Biochemist: A loop tryptophan, with several arginines nearby, marks this site on YbeD, a proposed lipoate regulatory protein from Sandaracinus amylolyticus. The target sequence is MIRAGARYDHLMSNARPTLTYPLEWEYRVIGADEADLRSAIVTVMGSRAHSVAEPRRSREGRWISLHVVLIVHTEQERDDLHRELVAHPAVRLVM

The binder is a nanobody, numbered sequentially along its chain, and starts as QVQLVESGGGLVQAGDSLRLSCAASGRTSEILSMGWFRQAPGKERERVASIIVPFGETDYADSVKGRFTISRDNAKRTLYLQMNTLKPEDTAVYYCAAAPDSDWTYWGQGTQVTVSS

Backbone model:
Amino acid sequence: MIRAGARYDHLMSNARPTLTYPLEWEYRVIGADEADLRSAIVTVMGSRAHSVAEPRRSREGRWISLHVVLIVHTEQERDDLHRELVAHPAVRLVM
Amino acid sequence: QVQLVESGGGLVQAGDSLRLSCAASGRTSEILSMGWFRQAPGKERERVASIIVPFGETDYADSVKGRFTISRDNAKRTLYLQMNTLKPEDTAVYYCAAAPDSDWTYWGQGTQVTVSS
Repeated sequence: MIRAGARYDHLMSNARPTLTYPLEWEYRVIGADEADLRSAIVTVMGSRAHSVAEPRRSREGRWISLHVVLIVHTEQERDDLHRELVAHPAVRLVM
Repeated sequence: QVQLVESGGGLVQAGDSLRLSCAASGRTSEILSMGWFRQAPGKERERVASIIVPFGETDYADSVKGRFTISRDNAKRTLYLQMNTLKPEDTAVYYCAAAPDSDWTYWGQGTQVTVSS
């Protein structure tokens, strides 16, 4: 299984290599409320198996970060999930 | 509403180090991420490094991992890029960027870095 992080940073040139799917991908999802973020992730992921790491809280507690890892089967699926996460009202930032 | 000003670019030799600075001013309290991007002639702009401000979590392009370090001085509201072991392929205009959400909304004017062989 190819980890997503290695894919993102492979290119030095004008051309990006085509990733081989399926592969493991990670989203870092930030928002103000943990329960709302978890609900957003469940909604966007649907029936897809995924894992969510222990939440991280900002120093003053204002922000929550959740790391979501799953196997994506195509570039379209990867991009669709990113777009759906970004669009969700509970989600402030996806990296 | 947010102004970003880069400095520290220049002409250096391969193997040299250079430190870029980005001073942020204005309504910066809403900024959640900051980053460095670069664009070489005839190429598309690419992300070099980024930081999620409240968490300090960083991410780097593979081409610069182990050589470049992004950091931020909270008191000065200044973003840095320490560039070590520079290569000719690092030659580009480097841009500071800031984002209140997933969109990179604010951009500096850029600073030229030229690495001669």

Structural biologist: All the structures and effects here are computed predictions, plausible but untested by measurement.

Biochemist: What does the first trial, binder Phe55 to Arg, do?

Structural biologist: This CDR2 ring nestles among target Ile30, Arg56, Arg57, Ser58, Trp63, Ile64 and Ser65. The substitution is predicted to be very harmful, leaving no reliable pose. The site probably prefers a nonpolar ring to a charge.

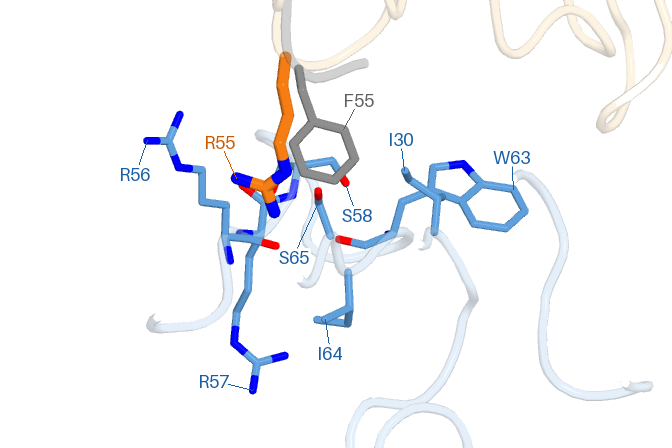
Phe55 to Arg overlaid on the parent pose near target Ile30, Arg56 and Trp63, with the old side chain gray, the new orange and target residues blue. Here and below, any dashes link polar atoms that lie close in one sampled model; the discussion ignores those that don't recur across predictions.

Biochemist: And Ser50 to Leu, also in CDR2?

Structural biologist: The serine only grazes target Met95. Leucine is computed to be unfavorable. It rests against Met95 and the binder gains contacts elsewhere, but the pose shifts and binder Glu57 loses its hydrogen bond to target His67. That loss alone may not explain the result.

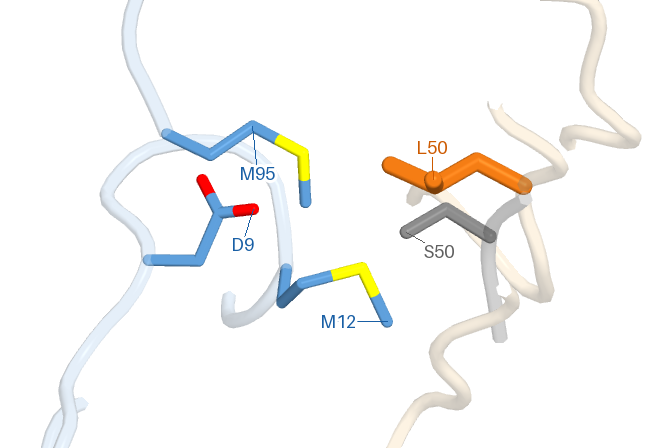
Ser50 to Leu, with target Asp9, Met12 and Met95.

Biochemist: What about Pro54 to Thr?

Structural biologist: This CDR2 proline lies against target Trp63. Replacing it is predicted to be severely harmful, and the placement becomes uncertain. Proline likely both covers the indole and restrains the loop carrying binder Phe55.

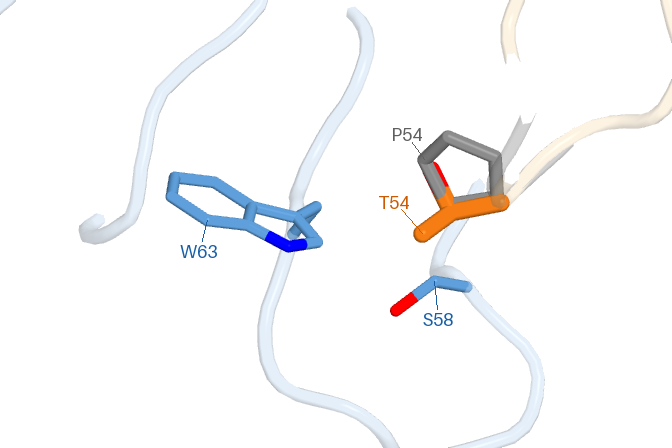
Pro54 to Thr, with target Ser58 and Trp63.

Biochemist: In CDR3, what if Pro100 and Ser102 both go to Tyr?

Structural biologist: Pro100's backbone hydrogen-bonds to target Arg92, while Ser102 touches target Val86 and hydrogen-bonds to the Val94 backbone. The pair is computed to be strongly unfavorable, with no convincing complex. The rings may crowd this close approach, though neither can be blamed individually.

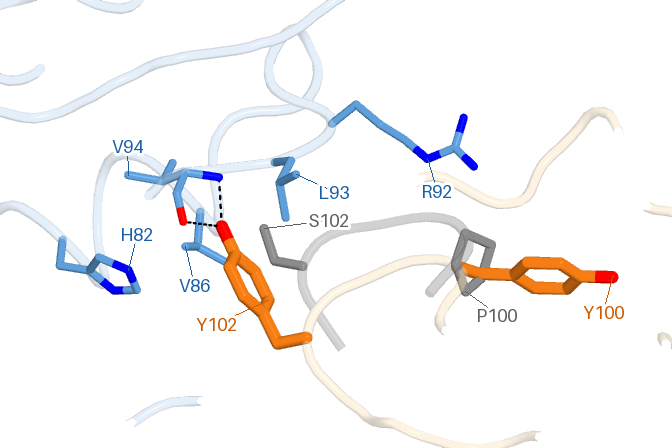
Pro100 to Tyr and Ser102 to Tyr, with target Val86, Arg92 and Val94.

Biochemist: How about Leu32 to Trp with Phe55 to Glu?

Structural biologist: Leu32, in CDR1, leans on target Trp63 and Arg92, and Phe55 occupies its niche by Ile30. Together the substitutions are predicted to be very harmful, and no pose is trustworthy. Extra bulk, loss of the phenyl ring or both could be responsible.

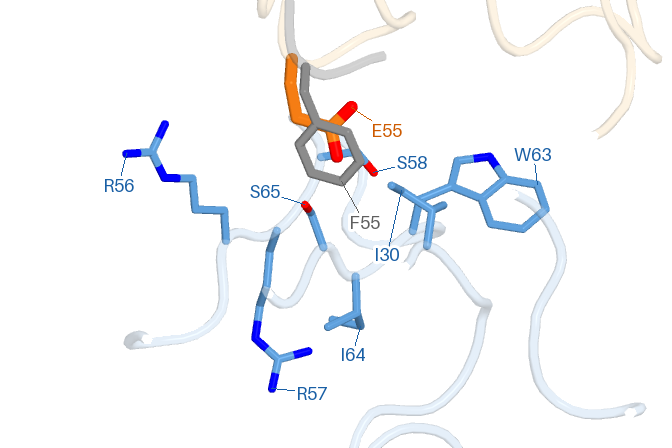
Phe55 to Glu overlaid on the parent pose, with target Ile30, Arg56 and Trp63.

Biochemist: And Leu32 to Ile with Asp59 to Asn?

Structural biologist: Leu32 has those same contacts, and Asp59 in CDR2 forms a salt bridge with target Arg28. This trial is predicted to be harmless but no gain, so the parent sequence stays. In a shifted pose, isoleucine keeps leucine's partners and adds target Leu93, while asparagine merely brushes Met95. The salt bridge and the bond from binder Glu57 to target His67 disappear, so gains and losses may cancel.

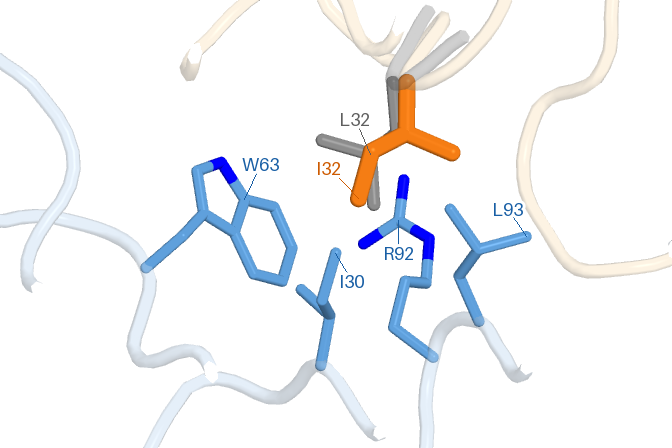
Leu32 to Ile, with target Trp63, Arg92 and Leu93.

Biochemist: What does Ser102 to Asp do?

Structural biologist: The serine sits by target Val86, bonded to the Val94 backbone. Aspartate is computed to be highly unfavorable and yields no dependable pose. A larger, charged group probably suits this close, partly nonpolar spot poorly.

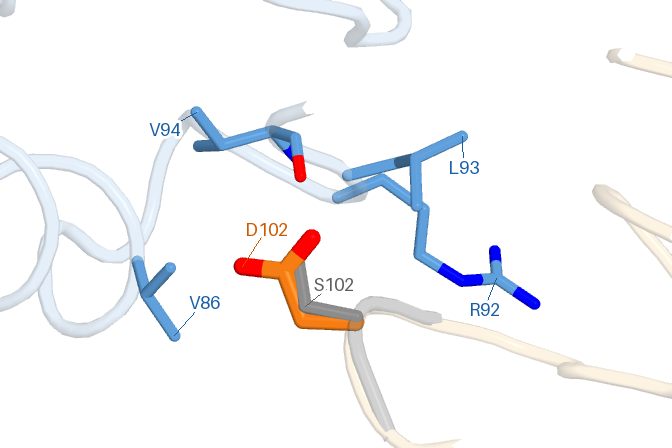
Ser102 to Asp overlaid on the parent pose, with target Val86, Arg92 and Val94.

Biochemist: And Ser33 to Phe, in CDR1?

Structural biologist: Ser33 hardly reaches target Leu93. Phenylalanine is predicted to be harmful, with the binder's position unresolved. There may be too little room for a ring.

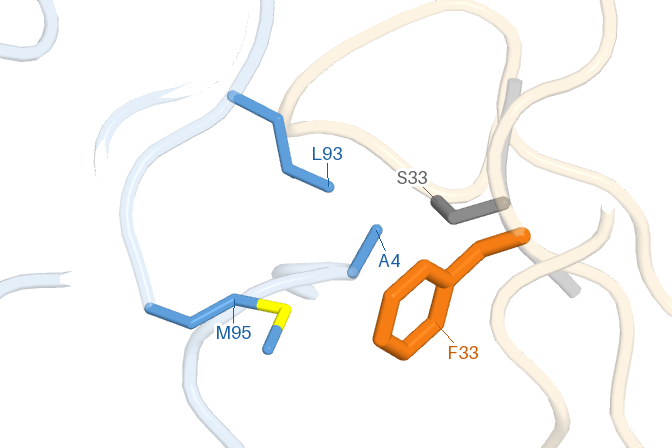
Ser33 to Phe, with target Ala4, Leu93 and Met95.

Biochemist: How does Pro54 to Arg fare?

Structural biologist: It removes the proline resting on target Trp63 and is computed to be strongly unfavorable. As with threonine, no credible pose emerges, suggesting that proline's shape or rigidity matters.

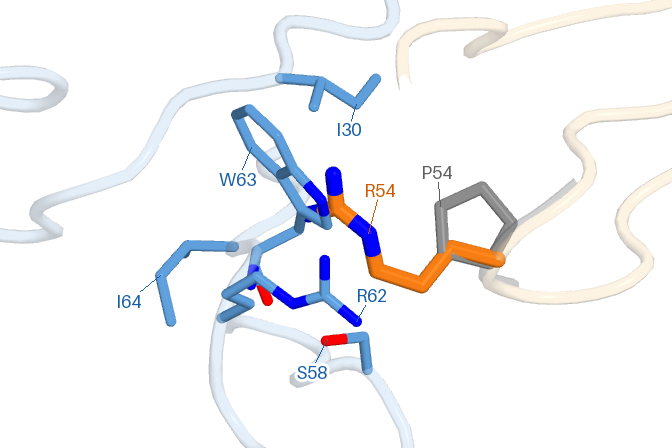
Pro54 to Arg overlaid on the parent pose, with target Ser58, Arg62 and Trp63.

Biochemist: What about Ser33 to Ala?

Structural biologist: Serine has only that faint contact with target Leu93. Alanine is computed to be favorable and joins the parent sequence. It settles against Leu93, and as the pose shifts, binder Ile52 reaches target Arg28 and binder Trp104 meets target Met95. A methyl likely suits this nonpolar neighbor better than a hydroxyl, without phenylalanine's bulk.

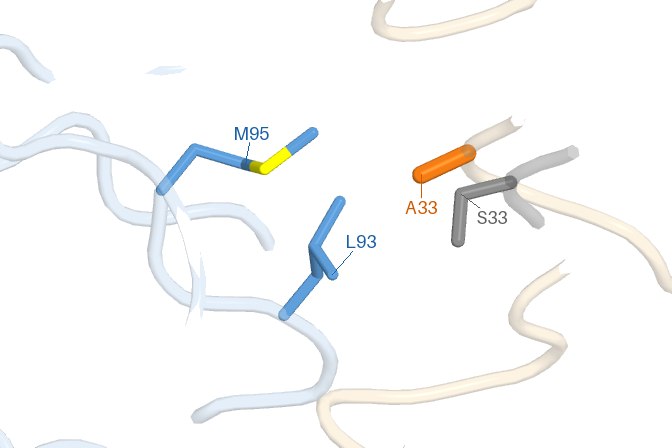
Ser33 to Ala, with target Leu93 and Met95.

Biochemist: On that background, what about Leu32 to Ile with Ser102 to Thr?

Structural biologist: Leu32 now touches target Trp63, Arg92 and Leu93. Ser102 keeps its contacts with target Val86 and Val94 and has a backbone-to-backbone hydrogen bond with Arg92. The combination is predicted to be very harmful, giving no reliable placement. Isoleucine was tolerated in another pairing, so threonine's extra methyl is the likelier cause, though it is not isolated.

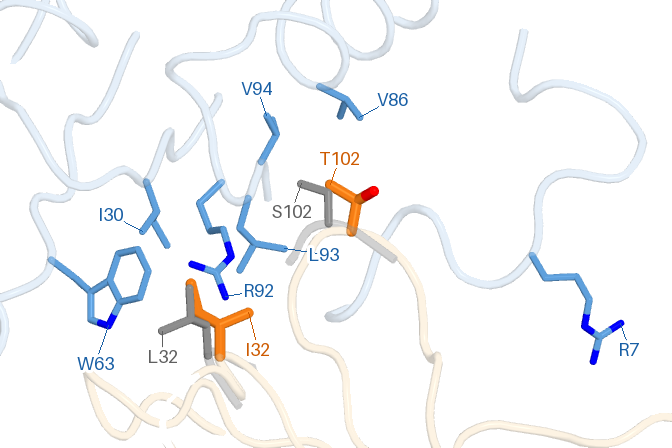
Leu32 to Ile and Ser102 to Thr, with target Trp63, Val86, Arg92 and Val94.

Biochemist: And Ser102 to Val alone?

Structural biologist: That replaces the serine held against target Val86, Arg92 and Val94. It is computed to be severely unfavorable, and the complex is left uncertain. Valine adds a branch and lacks the hydroxyl, either of which could spoil the approach to the target backbone.

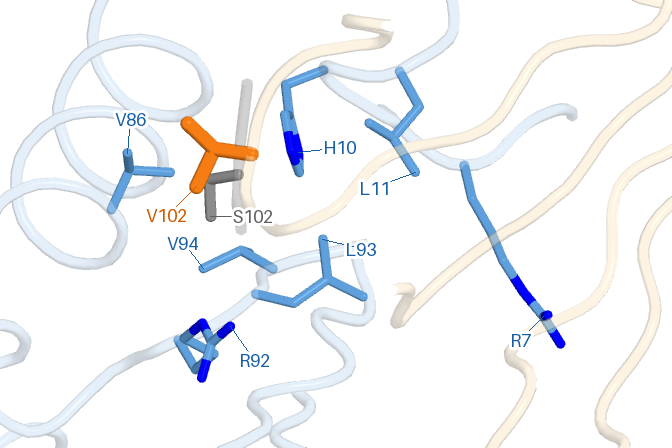
Ser102 to Val, with target Val86, Arg92 and Val94.

Biochemist: What does Leu32 to Glu do?

Structural biologist: Leucine contacts target Trp63, Arg92 and Leu93. Glutamate is predicted to be very harmful, with no convincing pose. Despite the nearby arginine, this position seems to need nonpolar contact more than a complementary charge.

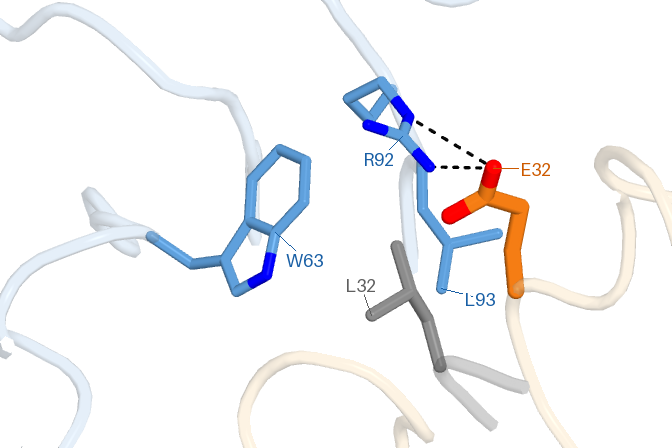
Leu32 to Glu, with target Trp63, Arg92 and Leu93.

Biochemist: And Ala33 to Val with Ser102 to Val?

Structural biologist: Ala33 rests on target Leu93, and Ser102 lies against Val86 and the neighboring strand. The pair is computed to be strongly unfavorable, without a trustworthy pose. Valine at binder position 102 does that alone, so this says little about position 33.

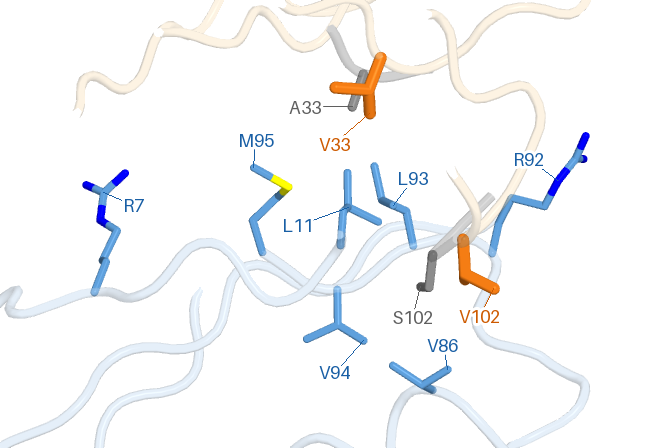
Ala33 to Val and Ser102 to Val, with target Val86, Leu93 and Val94.

Biochemist: How about Asp103 to Thr, in CDR3?

Structural biologist: In the parent sequence, Asp103 forms a salt bridge with target Arg7. The substitution is predicted to be helpful and is carried forward. The pose shifts, and threonine only skims Arg7. The contacts don't explain the gain, although salt bridges can contribute little once the cost of shedding water is paid.

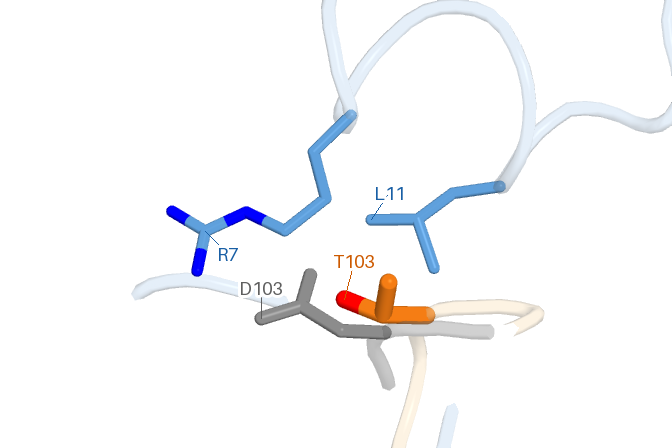
Asp103 to Thr, with target Arg7 and Leu11.

Biochemist: And Asp59 to Gly?

Structural biologist: By now Asp59 has just a glancing contact with target Arg28. Glycine is computed to be unfavorable. It makes no lasting target contact, the pose moves, and binder Ile52 loses target Leu93. Added flexibility may loosen CDR2.

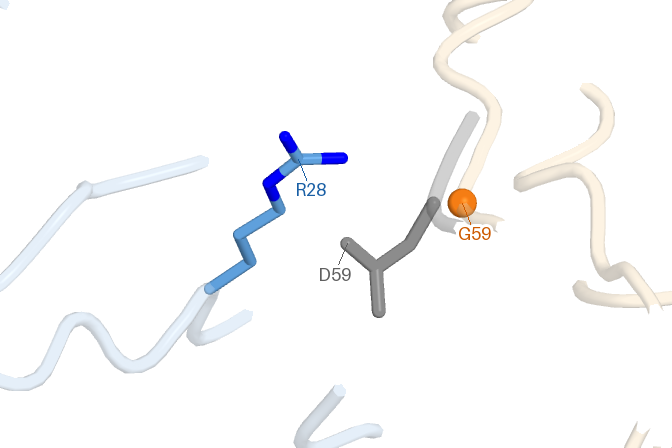
Asp59 to Gly, with target Arg28.

Biochemist: What about Phe55 to Asn?

Structural biologist: The ring fills the niche by target Ile30 and Trp63. Asparagine is predicted to be severely harmful, and no dependable pose remains. Positive, negative and neutral polar replacements have now all fared badly, glutamate in a pair, which points to the ring's nonpolar surface.

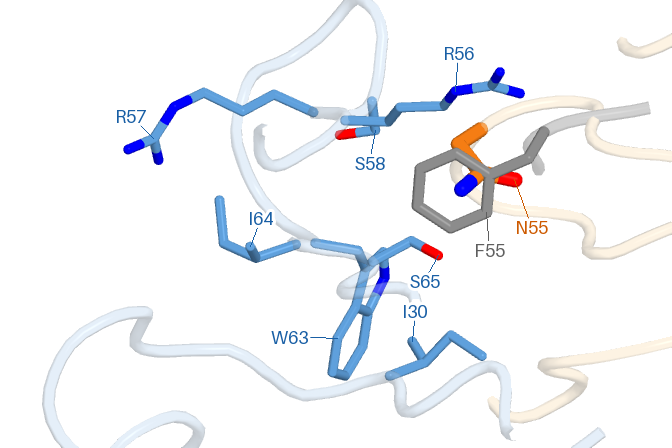
Phe55 to Asn, with target Ile30, Arg56 and Trp63.

Biochemist: And Ser50 to Tyr with Asp59 to Ser?

Structural biologist: Ser50 lightly touches target Met95, as Asp59 does target Arg28. The pair is computed to be favorable, and both are kept. Tyrosine lies against Met95, serine still just grazes Arg28, and the shifted pose separates binder Ile52 from target Leu93. An aromatic face may suit methionine's sulfur better than leucine did, but neither substitution can be credited alone.

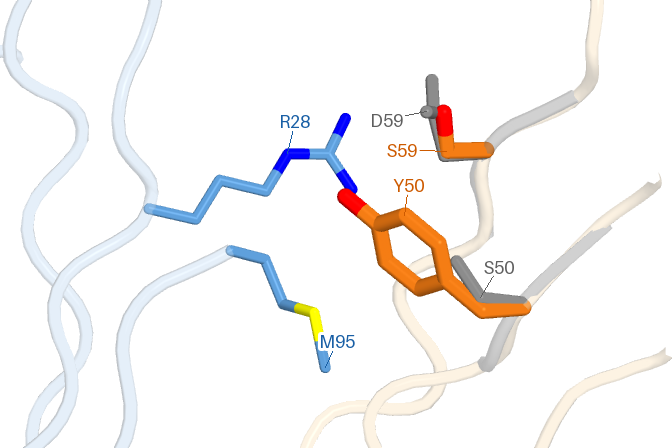
Ser50 to Tyr and Asp59 to Ser, with the old binder overlaid on the new pose by target Arg28 and Met95.

Biochemist: Which design comes out best overall?

Structural biologist: That last one, combining Ser33 to Ala, Ser50 to Tyr, Asp59 to Ser and Asp103 to Thr. It is predicted to be far better than the start, with a confidently modelled interface. Its sequence is QVQLVESGGGLVQAGDSLRLSCAASGRTSEILAMGWFRQAPGKERERVAYIIVPFGETSYADSVKGRFTISRDNAKRTLYLQMNTLKPEDTAVYYCAAAPDSTWTYWGQGTQVTVSS

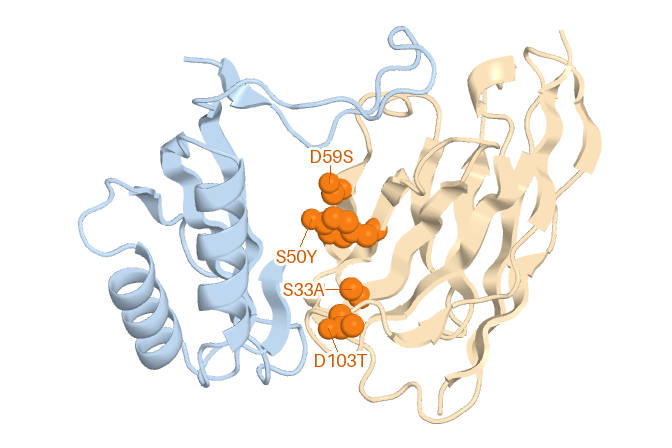
The final complex, with the target pale blue, the binder pale orange and side chains differing from the start as orange spheres.

Biochemist: So what does this target want from a binder?

Structural biologist: The predictions favor nonpolar contact around target Ile30 and Trp63, supplied by binder Phe55, Pro54 and Ile52, with an aliphatic residue like Leu32 spanning Trp63, Arg92 and Leu93. They favor keeping the small hydroxyl of binder Ser102 by the target's Val94 backbone, and a small nonpolar residue, binder Ala33, beside target Leu93.

In the best model, binder Tyr50 and Trp104 cover target Met95. Binder Glu57 pairs with target Arg56 and His67, and the backbones of binder Thr58 and Pro100 bond to target Arg28 and Arg92, respectively. Of these, only positions 50 and 100 were varied.

Although the site is rich in arginine, the predictions do not require acids at binder positions 59 or 103. They argue against polar replacements for Phe55, losing Pro54, an acid at 32, a bulky ring at 33, glycine at 59 and enlarging Ser102.